User: The target is a DSP-PTPase phosphatase fused to an NAD+ kinase domain-containing protein, from Cyanobacteriota.

Target sequence: MGDRVEEIANFLRISDRIGTAGQPNAFQFAAIRAAGYQTVINLALSSSDHALLNEAAVAQSARLEYFHIPVVWDKPTLMDFEFFCQIMKRRPDRKLFIHCAANKRVSVFVYLWRRIHQQESDETAKQDLQRIWQPNEIWTAFIQQVLDRYLPIPEVPEVPVSDPSTTQNGAKIQDRP

Starting antibody Fv, numbered sequentially along each chain: VH: QVQLQESGPGLVKPSETLSLTCTVSGFSISGYQWHWVRQAPGKGLEWLGVIDSSGNAAYNTPFTSRLTISVDTSKNQFSLKLSSVTAADTAVYYCARNRDGAFDHWGQGTLVTVSS VL: EIVLTQSPDFQSVTPKEKVTITCRASQSVSSELHWYQQKPDQSPKLLIKHASTLESGIPSRFSGSGSGTDFTLTINSLEAEDAATYYCQQSRSNLYTFGQGTKLEIK

Structure prediction before any mutation:
């Protein structure tokens, strides 16, 4: 029990560098380190079910670098994602273990990281997200909010009116492709 | 009950670094976001930046090259350093706790004057 | 950057009157808009969070309304201690901003 990282609740290996999961118990942090992970990012609240009282100390005892970004389940923010991205950018060569309570918050943050900073397609990145869950309305809106902020679809420029059909109204083209 | 107190020099020379510390008492600094806000004499409030207990920081756009916010969880403190100051940086500096986007606790503020 | 524009900049008011202060955002902030009171030489004090939720310990004469881009702070029966500057602040963006402030004075 706890001797294999794959036994951590809702574990999913994203790549050679990124593993994701739900909440590990205290004994499973040794397995995380043994699997070669160097950095842990926790997105759960300290008040979440099964949260460890002193997870930072547990991670440090296992020789893991530890970061905590408490993401409120029904109110994720652009600031939460910005902090996540700062950690990821400062650790480009580290093997990262990223967890929350059930991997749902993490699966969205990792999807967005892959779309925005690894420039992966929606088709590729969403496959791993969909193995964890189908995001609810709040998290679907959050995904769109982040994508709009960091990957805006270019707006069609307003065309100067030289089209004969616009002699009176000056029709505008404001659609996106 | 959360209490915040700013400390540091009240007078800083131009081109030098302004340095302030916020001491948090009554609660642990962990699990919250901690901010710096300033107010020039007779002017409005200006958000400077934020740090969390893991050391993740973000800064308002005009300050990205001059501002550093840091945290020391063992002392229950977070700090501000603003380099290359000018008279325009004269202000009352507040530290504040943010919960769900709102600043629900503020320090008393400390005036920092940038003068030769 | 989301710009918050308050109106009016300044208002001289009579005790017991109803006072309305507005805050308009340059783009939608949903309900992520908060109101503060600042008396001279004091720290700001949170009054209203998330557009309409009264902070604990704040008198019920204060109320907030609005969503999206248009927000209102209302003081239903102004008292002398309400002479202060009032600020709105948004938290929708990862760059927080404040309105320019509205100063209320009592006649």
């Amino acid at each position: 029990m706890g001797d294999r990282v794959e036994e951590i609740a809702n574990f999913l290996r994203i790549s050679d560098r990124i593993g994701t999961a739900g909440q590990p118990n205290a004994f499973q942090f040794a397995a995380i380190r043994a699997a070669g992970y160097q950095t842990v990012i926790n997105l759960a609240l300290s008040s979440s079910d099964h949260a460890l009282l002193n997870e930072a100390a547990v991670a440090q005892s296992a020789r893991l670098e530890y970061f905590h970004i408490p993401v409120v389940w029904d109110k994720p923010t652009l600031m939460d994602f910005e902090f996540f991205c700062q950690i990821m950018k400062r650790r480009p060569d580290r093997k990262l273990f990223i967890h929350c309570a059930a991997n749902k918050r993490v699966s969205v943050f990792v999807y967005l990281w892959r779309r925005i900073h690894q420039q992966e397609s929606d088709e590729t990145a969403k496959q791993d997200l969909q193995r964890i869950w189908q995001p609810n309305e709040i998290w679907t809106a959050f995904i769109q909010q982040v994508l709009d902020r960091y990957l805006p679809i270019p707006e069609v420029p307003e065309v100067p009116v030289s089209d004969p059909s616009t002699t009176q109204n000056g029709a505008k083209i404001q659609d996106r492709p | 009950q959360v209490q915040l107190q700013e400390s540091g020099p009240g007078l800083v020379k131009p081109s030098e670094t302004l340095s302030l510390t916020c001491t948090v008492s009554g609660f642990s600094i962990s699990g919250y976001q901690w901010h710096w806000v300033r107010q020039a004499p007779g002017k409005g409030l200006e958000w400077l930046g934020v740090i969390d207990s893991s050391g993740n920081a973000a800064y308002n756009t005009p300050f990205t090259s001059r501002l550093t916010i840091s945290v020391d969880t063992s002392k229950n403190q977070f700090s501000l350093k603003l380099s290359s100051v000018t008279a325009a940086d004269t202000a009352v500096y507040y530290c504040a706790r943010n919960r769900d986007g709102a600043f629900d606790h503020w320090g008393q503020g400390t005036l920092v004057t940038v003068s030769s | 950057e989301i710009v918050l524009t308050q109106s009016p900049d300044f208002q001289s008011v009579t005790p017991k009157e109803k006072v309305t202060i507005t805050c308009r955002a340059s783009q939608s902030v949903s309900s992520e808009l908060h109101w503060y009171q600042q008396k001279p030489d004091q720290s700001p004090k949170l009054l209203i969070k998330h557009a309409s939720t009264l902070e604990s310990g704040i008198p019920s004469r204060f109320s907030g309304s609005g969503s999206g881009t248009d927000f209102t702070l209302t003081i239903n029966s102004l008292e002398a201690e309400d002479a202060a500057t009032y600020y709105c602040q948004q938290s929708r963006s990862n760059l927080y901003t404040f309105g320019q402030g509205t100063k209320l004075e009592i006649k």

Reply: All structures and binding effects here are computational predictions, not measurements.

User: What does H:Gln33→His + L:Asn94→Glu do, with H: and L: marking the antibody's heavy and light chains?

Reply: It gives a large predicted gain and becomes the working design. In CDR-H1, H:His33 rests against target Phe83, as the glutamine does. In CDR-L3, L:Glu94 keeps the asparagine's contacts with target Leu78 and Met79, adding a salt bridge to Arg149 and a hydrogen bond to Tyr150. It also meets target Glu82, bringing two negative charges together. The new polar bonds may outweigh that repulsion, but either swap could account for the gain.

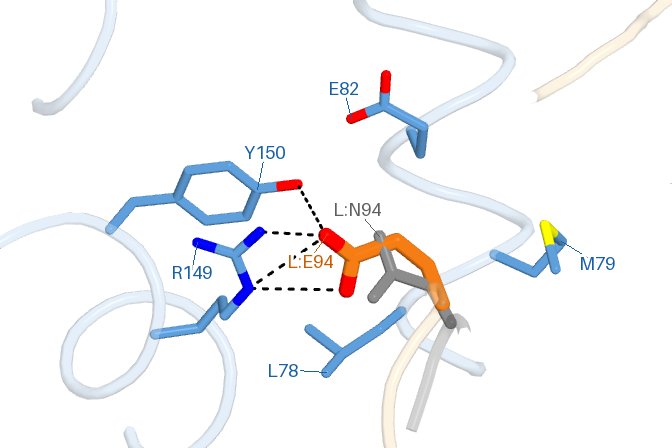
L:Asn94→Glu, with the old side chain in gray, the new one in orange, and target Leu78, Met79, Glu82, Arg149 and Tyr150 in blue. Throughout, dashed lines are the polar contacts of just the one model drawn; the text follows the consensus of the predictions, so the two can differ.

User: What about L:Glu94→Pro on top of that?

Reply: Predicted affinity rises, and the proline is carried forward. It still lies against target Leu78, Met79 and Glu82, giving up the bonds to Arg149 and Tyr150 but also removing the charge conflict. The antibody shifts, so that H:Ala58 meets target Gln86 and L:Leu95 meets Glu82, while H:Asp100 loses its salt bridge to target Lys75 and L:Tyr96 leaves Met79. A neutral residue plausibly suits the spot beside Glu82 better than an acid does, though the rearrangement may contribute.

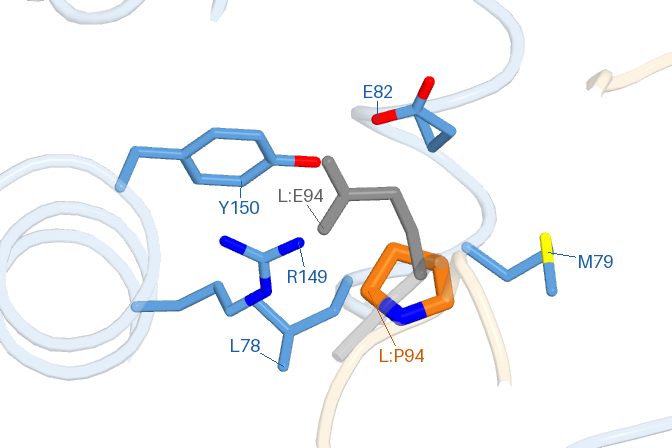
L:Glu94→Pro near target Leu78, Met79, Glu82, Arg149 and Tyr150, with the old binder superimposed on the new pose.

User: How does H:Arg99→Ser + L:Pro94→Arg fare?

Reply: The pair is predicted to be deleterious, so the working design stands. L:Arg94 forms a salt bridge with target Glu82 but lacks the proline's contacts with Leu78 and Met79. In CDR-H3, H:Ser99 hydrogen-bonds to target Lys75, where the arginine has no stable partner. As the pose moves, H:His33 gains target Thr77 and Asp80 and H:Asp52 gains Pro70, while H:Ala58 and L:Leu95 lose their packing. The added bonds may not repay the lost nonpolar contact, although the two swaps cannot be judged separately.

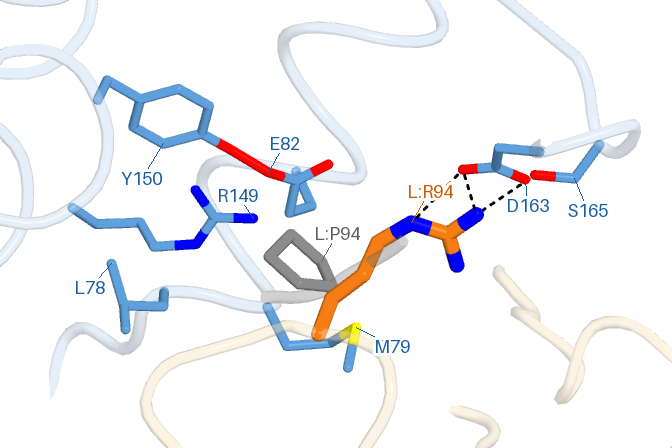
L:Pro94→Arg, shown with target residues including Leu78, Met79, Glu82, Arg149 and Tyr150.

User: And H:Tyr32→Leu + L:Pro94→Val?

Reply: That brings a large predicted loss and is set aside. L:Val94 touches the same three target residues as proline, and neither tyrosine nor leucine at H:32 holds a lasting contact. The pose shifts and L:Leu95 comes away from target Glu82, but the contacts do not explain so large a drop.

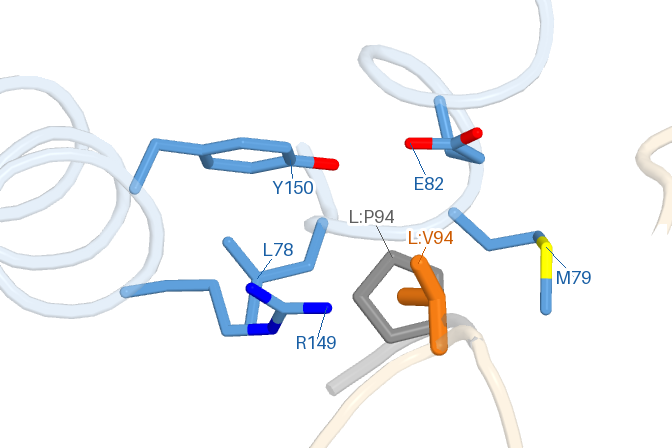
L:Pro94→Val beside target Leu78, Met79, Glu82, Arg149 and Tyr150.

User: What happens with H:Gly101→Gln?

Reply: It is predicted to be neutral, and the glycine stays. Neither residue at this CDR-H3 position engages the target consistently. L:Tyr96 regains contact with target Met79, without evident benefit.

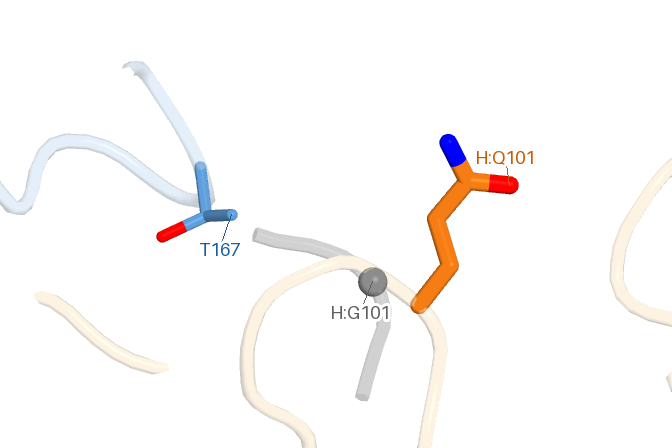
H:Gly101→Gln, shown with target Thr167.

User: And next door, H:Asp100→Glu?

Reply: Predicted affinity is essentially unchanged, so the swap is not kept. Glutamate carries the same charge one methylene farther out, yet like the aspartate in the working design, it finds no regular partner on the target.

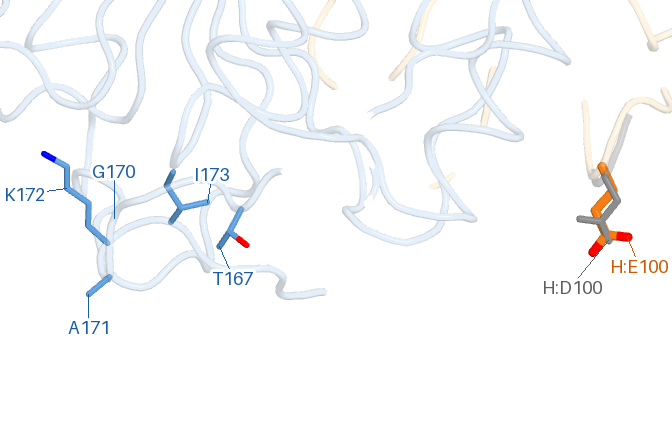
H:Asp100→Glu, shown with target Thr167, Gly170, Ala171, Lys172 and Ile173.

User: What about reversing that charge with H:Asp100→Lys?

Reply: The prediction is again neutral, and the aspartate remains. Lysine makes no persistent target contact either. Since an acid and a base fare alike, charge at H:100 seems to matter little in this pose.

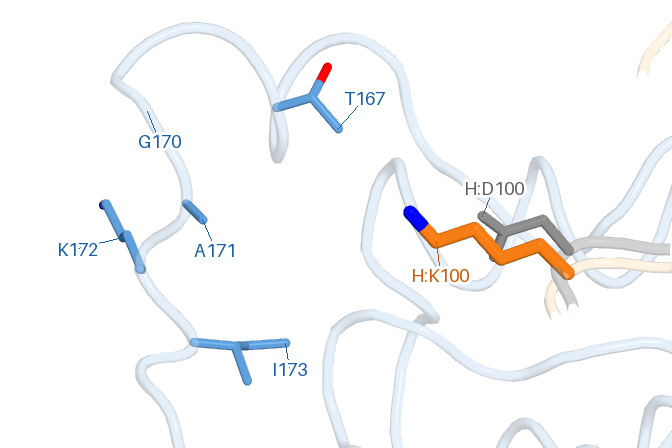
H:Asp100→Lys, shown with target Thr167, Gly170, Ala171, Lys172 and Ile173.

User: What does H:Ala58→Leu do?

Reply: This swap is predicted to be beneficial and joins the working design. The alanine, in CDR-H2, sits against target Phe83 and Gln86, whereas the larger leucine only grazes those two, along with Met79 and Glu82. The antibody settles differently: H:His33 now contacts target Thr77 and hydrogen-bonds to Asp80, and H:Ser54 hydrogen-bonds to target His68. Meanwhile L:Pro94 loses target Leu78 and L:Leu95 loses Glu82. Because the leucine's own contacts are light, its benefit may come through repositioning its heavy-chain neighbors.

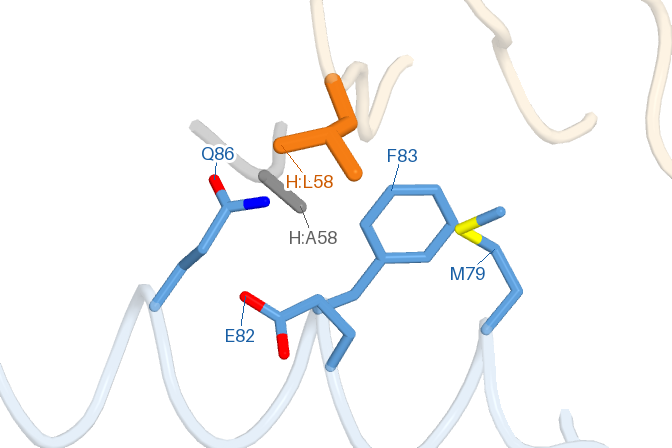
H:Ala58→Leu beside target Met79, Glu82, Phe83 and Gln86.

User: How about H:His33→Lys + L:Pro94→Lys?

Reply: Predicted affinity falls sharply, and neither lysine is retained. H:His33 lies against target Thr77 and Met79 and bonds to Asp80, but in the shifted pose H:Lys33 reaches a different patch, the target's Ser48 backbone and Leu53. L:Lys94 loses the proline's hold on target Met79 and Glu82, and L:Arg92 and L:Tyr96 part from target Asp148 and Met79, respectively. Although the site offers acidic partners, these long, flexible cations pair with neither Asp80 nor Glu82. Shape may matter more than charge here, though the cost of each swap is unknown.

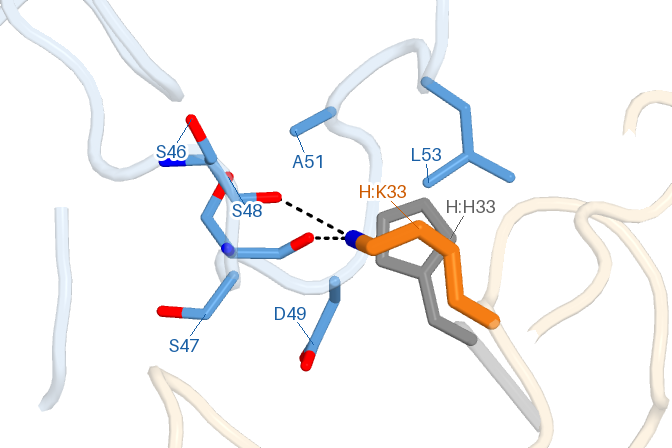
H:His33→Lys near target Ser46, Ser47, Ser48, Asp49, Ala51 and Leu53, with the old binder superimposed on the new pose.

User: What comes of H:Ala57→Thr + L:Pro94→Asn?

Reply: The result is a predicted gain, and both swaps enter the working design. H:Thr57, like the alanine, only brushes target Phe83 and Gln86. L:Asn94, which is also the starting residue, keeps the proline's contacts with target Met79 and Glu82, adds Leu78, and hydrogen-bonds to that leucine's backbone. In CDR-L1, L:Glu32 gains a hydrogen bond to target Gln145. An amide may fit well because it can bond without placing a charge beside Glu82, but the threonine could share the credit.

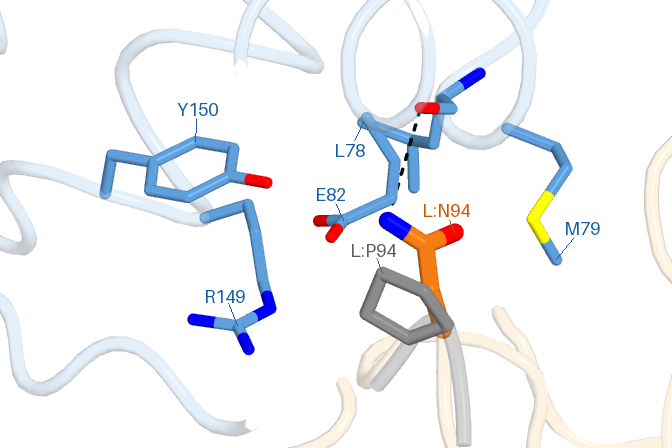
L:Pro94→Asn among target Leu78, Met79, Glu82, Arg149 and Tyr150.

User: And L:Asn94→Asp + L:Leu95→Tyr?

Reply: This variant is predicted to be strongly deleterious and is dropped. Aspartate is close to asparagine in shape, but it is charged and its side chain cannot donate a hydrogen bond. It loses both the packing and the backbone bond with target Leu78, while staying against Met79 and the like-charged Glu82. Neither residue at L:95 has a settled contact. The bond from L:Glu32 to target Gln145 also disappears, as does the contact of L:Tyr96 with Met79. The contacts point toward the aspartate, but this pair does not isolate it.

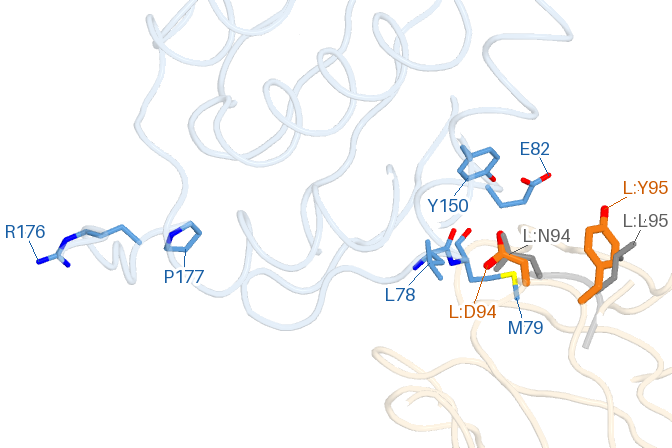
L:Asn94→Asp + L:Leu95→Tyr, shown with target Leu78, Met79, Glu82, Tyr150, Arg176 and Pro177.

User: What is the effect of H:Val50→Asn + H:Asp100→Asn?

Reply: A large predicted loss leaves the working design as it is. In CDR-H2, H:Asn50 still meets target Met79, while H:Asn100 gains only a glancing contact with Lys75. H:His33 picks up target Phe83, and L:Glu32 loses its bond to Gln145. Replacing valine with a polar amide against methionine probably costs hydration without a hydrogen bond in return. The tolerance of other swaps at H:100 fits that reading without proving it.

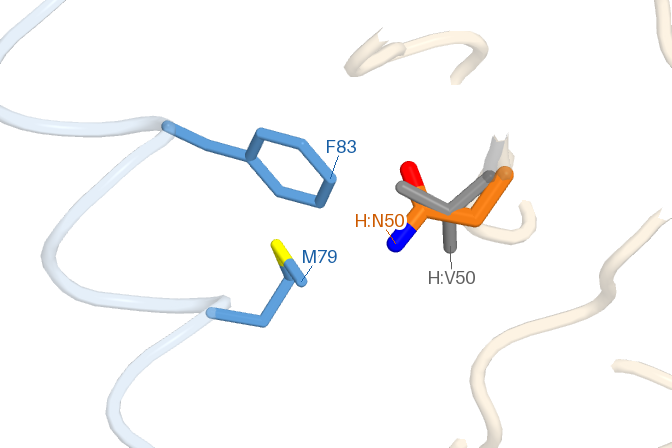
H:Val50→Asn beside target Met79 and Phe83.

User: What about L:Asn94→Asp alone?

Reply: Predicted affinity falls steeply, so the asparagine stays. The aspartate again gives up target Leu78 and its backbone bond and sits close to Glu82. The pose shifts, and L:Glu32 loses target Gln145. This swap is therefore enough for a large loss, even though L:Asp94 gains a salt bridge to target Arg149. The likely costs are the missing hydrogen bonds and repulsion from Glu82.

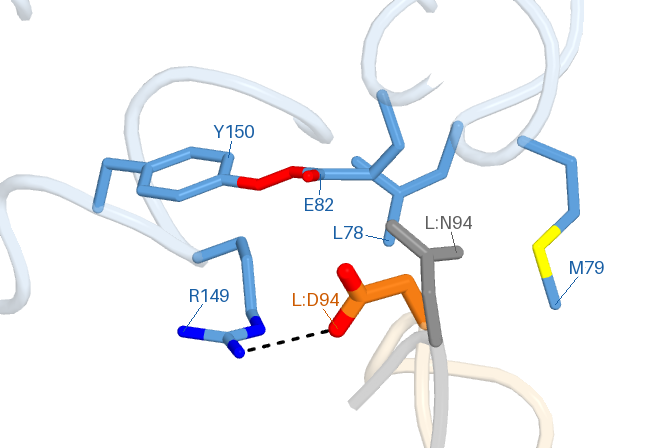
L:Asn94→Asp among target Leu78, Met79, Glu82, Arg149 and Tyr150.

User: How does L:Asn94→Ser + L:Tyr96→Phe compare?

Reply: It shows a predicted loss and is not adopted. L:Ser94 remains against target Met79 and Glu82 but lacks both interactions with Leu78, perhaps because it is shorter. L:Phe96 contacts target Met79 as the tyrosine does. L:Ser93 gains a hydrogen bond to target Arg149, while L:Glu32 loses the one to Gln145. Losing Leu78 is a plausible cause, though removing the tyrosine hydroxyl may also count.

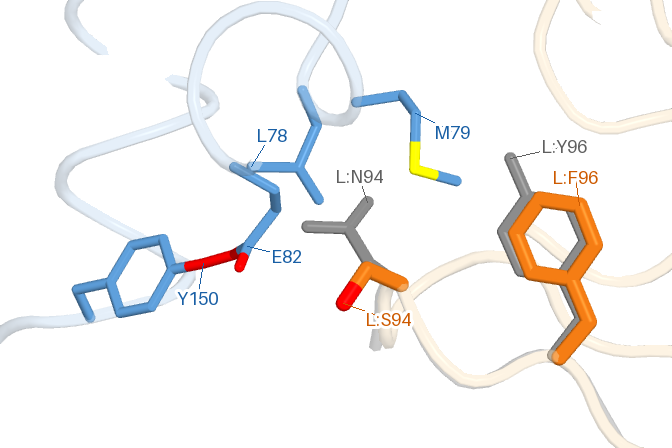
L:Asn94→Ser + L:Tyr96→Phe, shown with target Leu78, Met79, Glu82 and Tyr150.

User: Which design ranks highest overall?

Reply: The one carrying H:Gln33→His + H:Ala57→Thr + H:Ala58→Leu, with asparagine at L:94 as in the start. It shows a large predicted gain over the starting Fv, and its interface is modelled with confidence.

Its sequence: VH: QVQLQESGPGLVKPSETLSLTCTVSGFSISGYHWHWVRQAPGKGLEWLGVIDSSGNTLYNTPFTSRLTISVDTSKNQFSLKLSSVTAADTAVYYCARNRDGAFDHWGQGTLVTVSS VL: EIVLTQSPDFQSVTPKEKVTITCRASQSVSSELHWYQQKPDQSPKLLIKHASTLESGIPSRFSGSGSGTDFTLTINSLEAEDAATYYCQQSRSNLYTFGQGTKLEIK

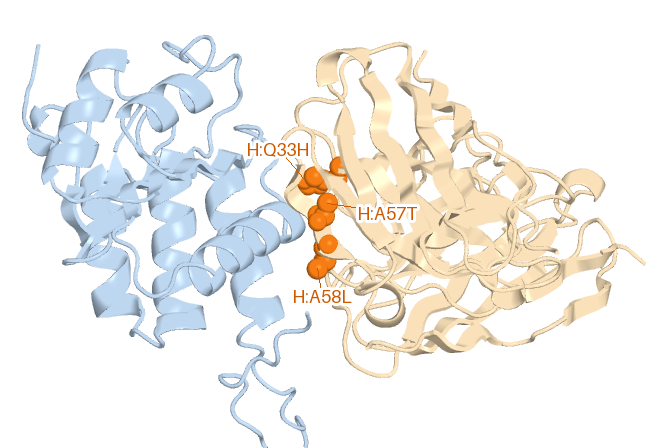
The whole final complex, with the target in pale blue, the binder in pale orange, and side chains that differ from the start as orange spheres.

User: What does this target want from a binder?

Reply: The predictions favor uncharged, largely nonpolar surroundings for the target's helical Met79, supplied by H:Val50, H:Leu58 and L:Tyr96. Histidine at H:33 joins that cluster while bonding to target Asp80. Small polar residues in CDR-H2, namely H:Asp52, H:Ser54 and H:Asn56, cover target His68, Pro70 and Phe83, and L:Glu32 and L:Arg92 reach target Gln145, Asp148 and Arg149, although no variant tests those five positions.

At L:94, the predictions favor a neutral residue that fits against target Leu78, Met79 and Glu82, preferably asparagine with its backbone hydrogen bond. In single swaps there, proline beats glutamate and asparagine beats aspartate, even though each acid forms a salt bridge. Acids at L:94 are thus best avoided. On the weaker evidence of paired swaps, so are basic residues, valine or serine at L:94, lysine at H:33 and a polar amide at H:50. The single swaps at H:100 and H:101 offer no predicted advantage.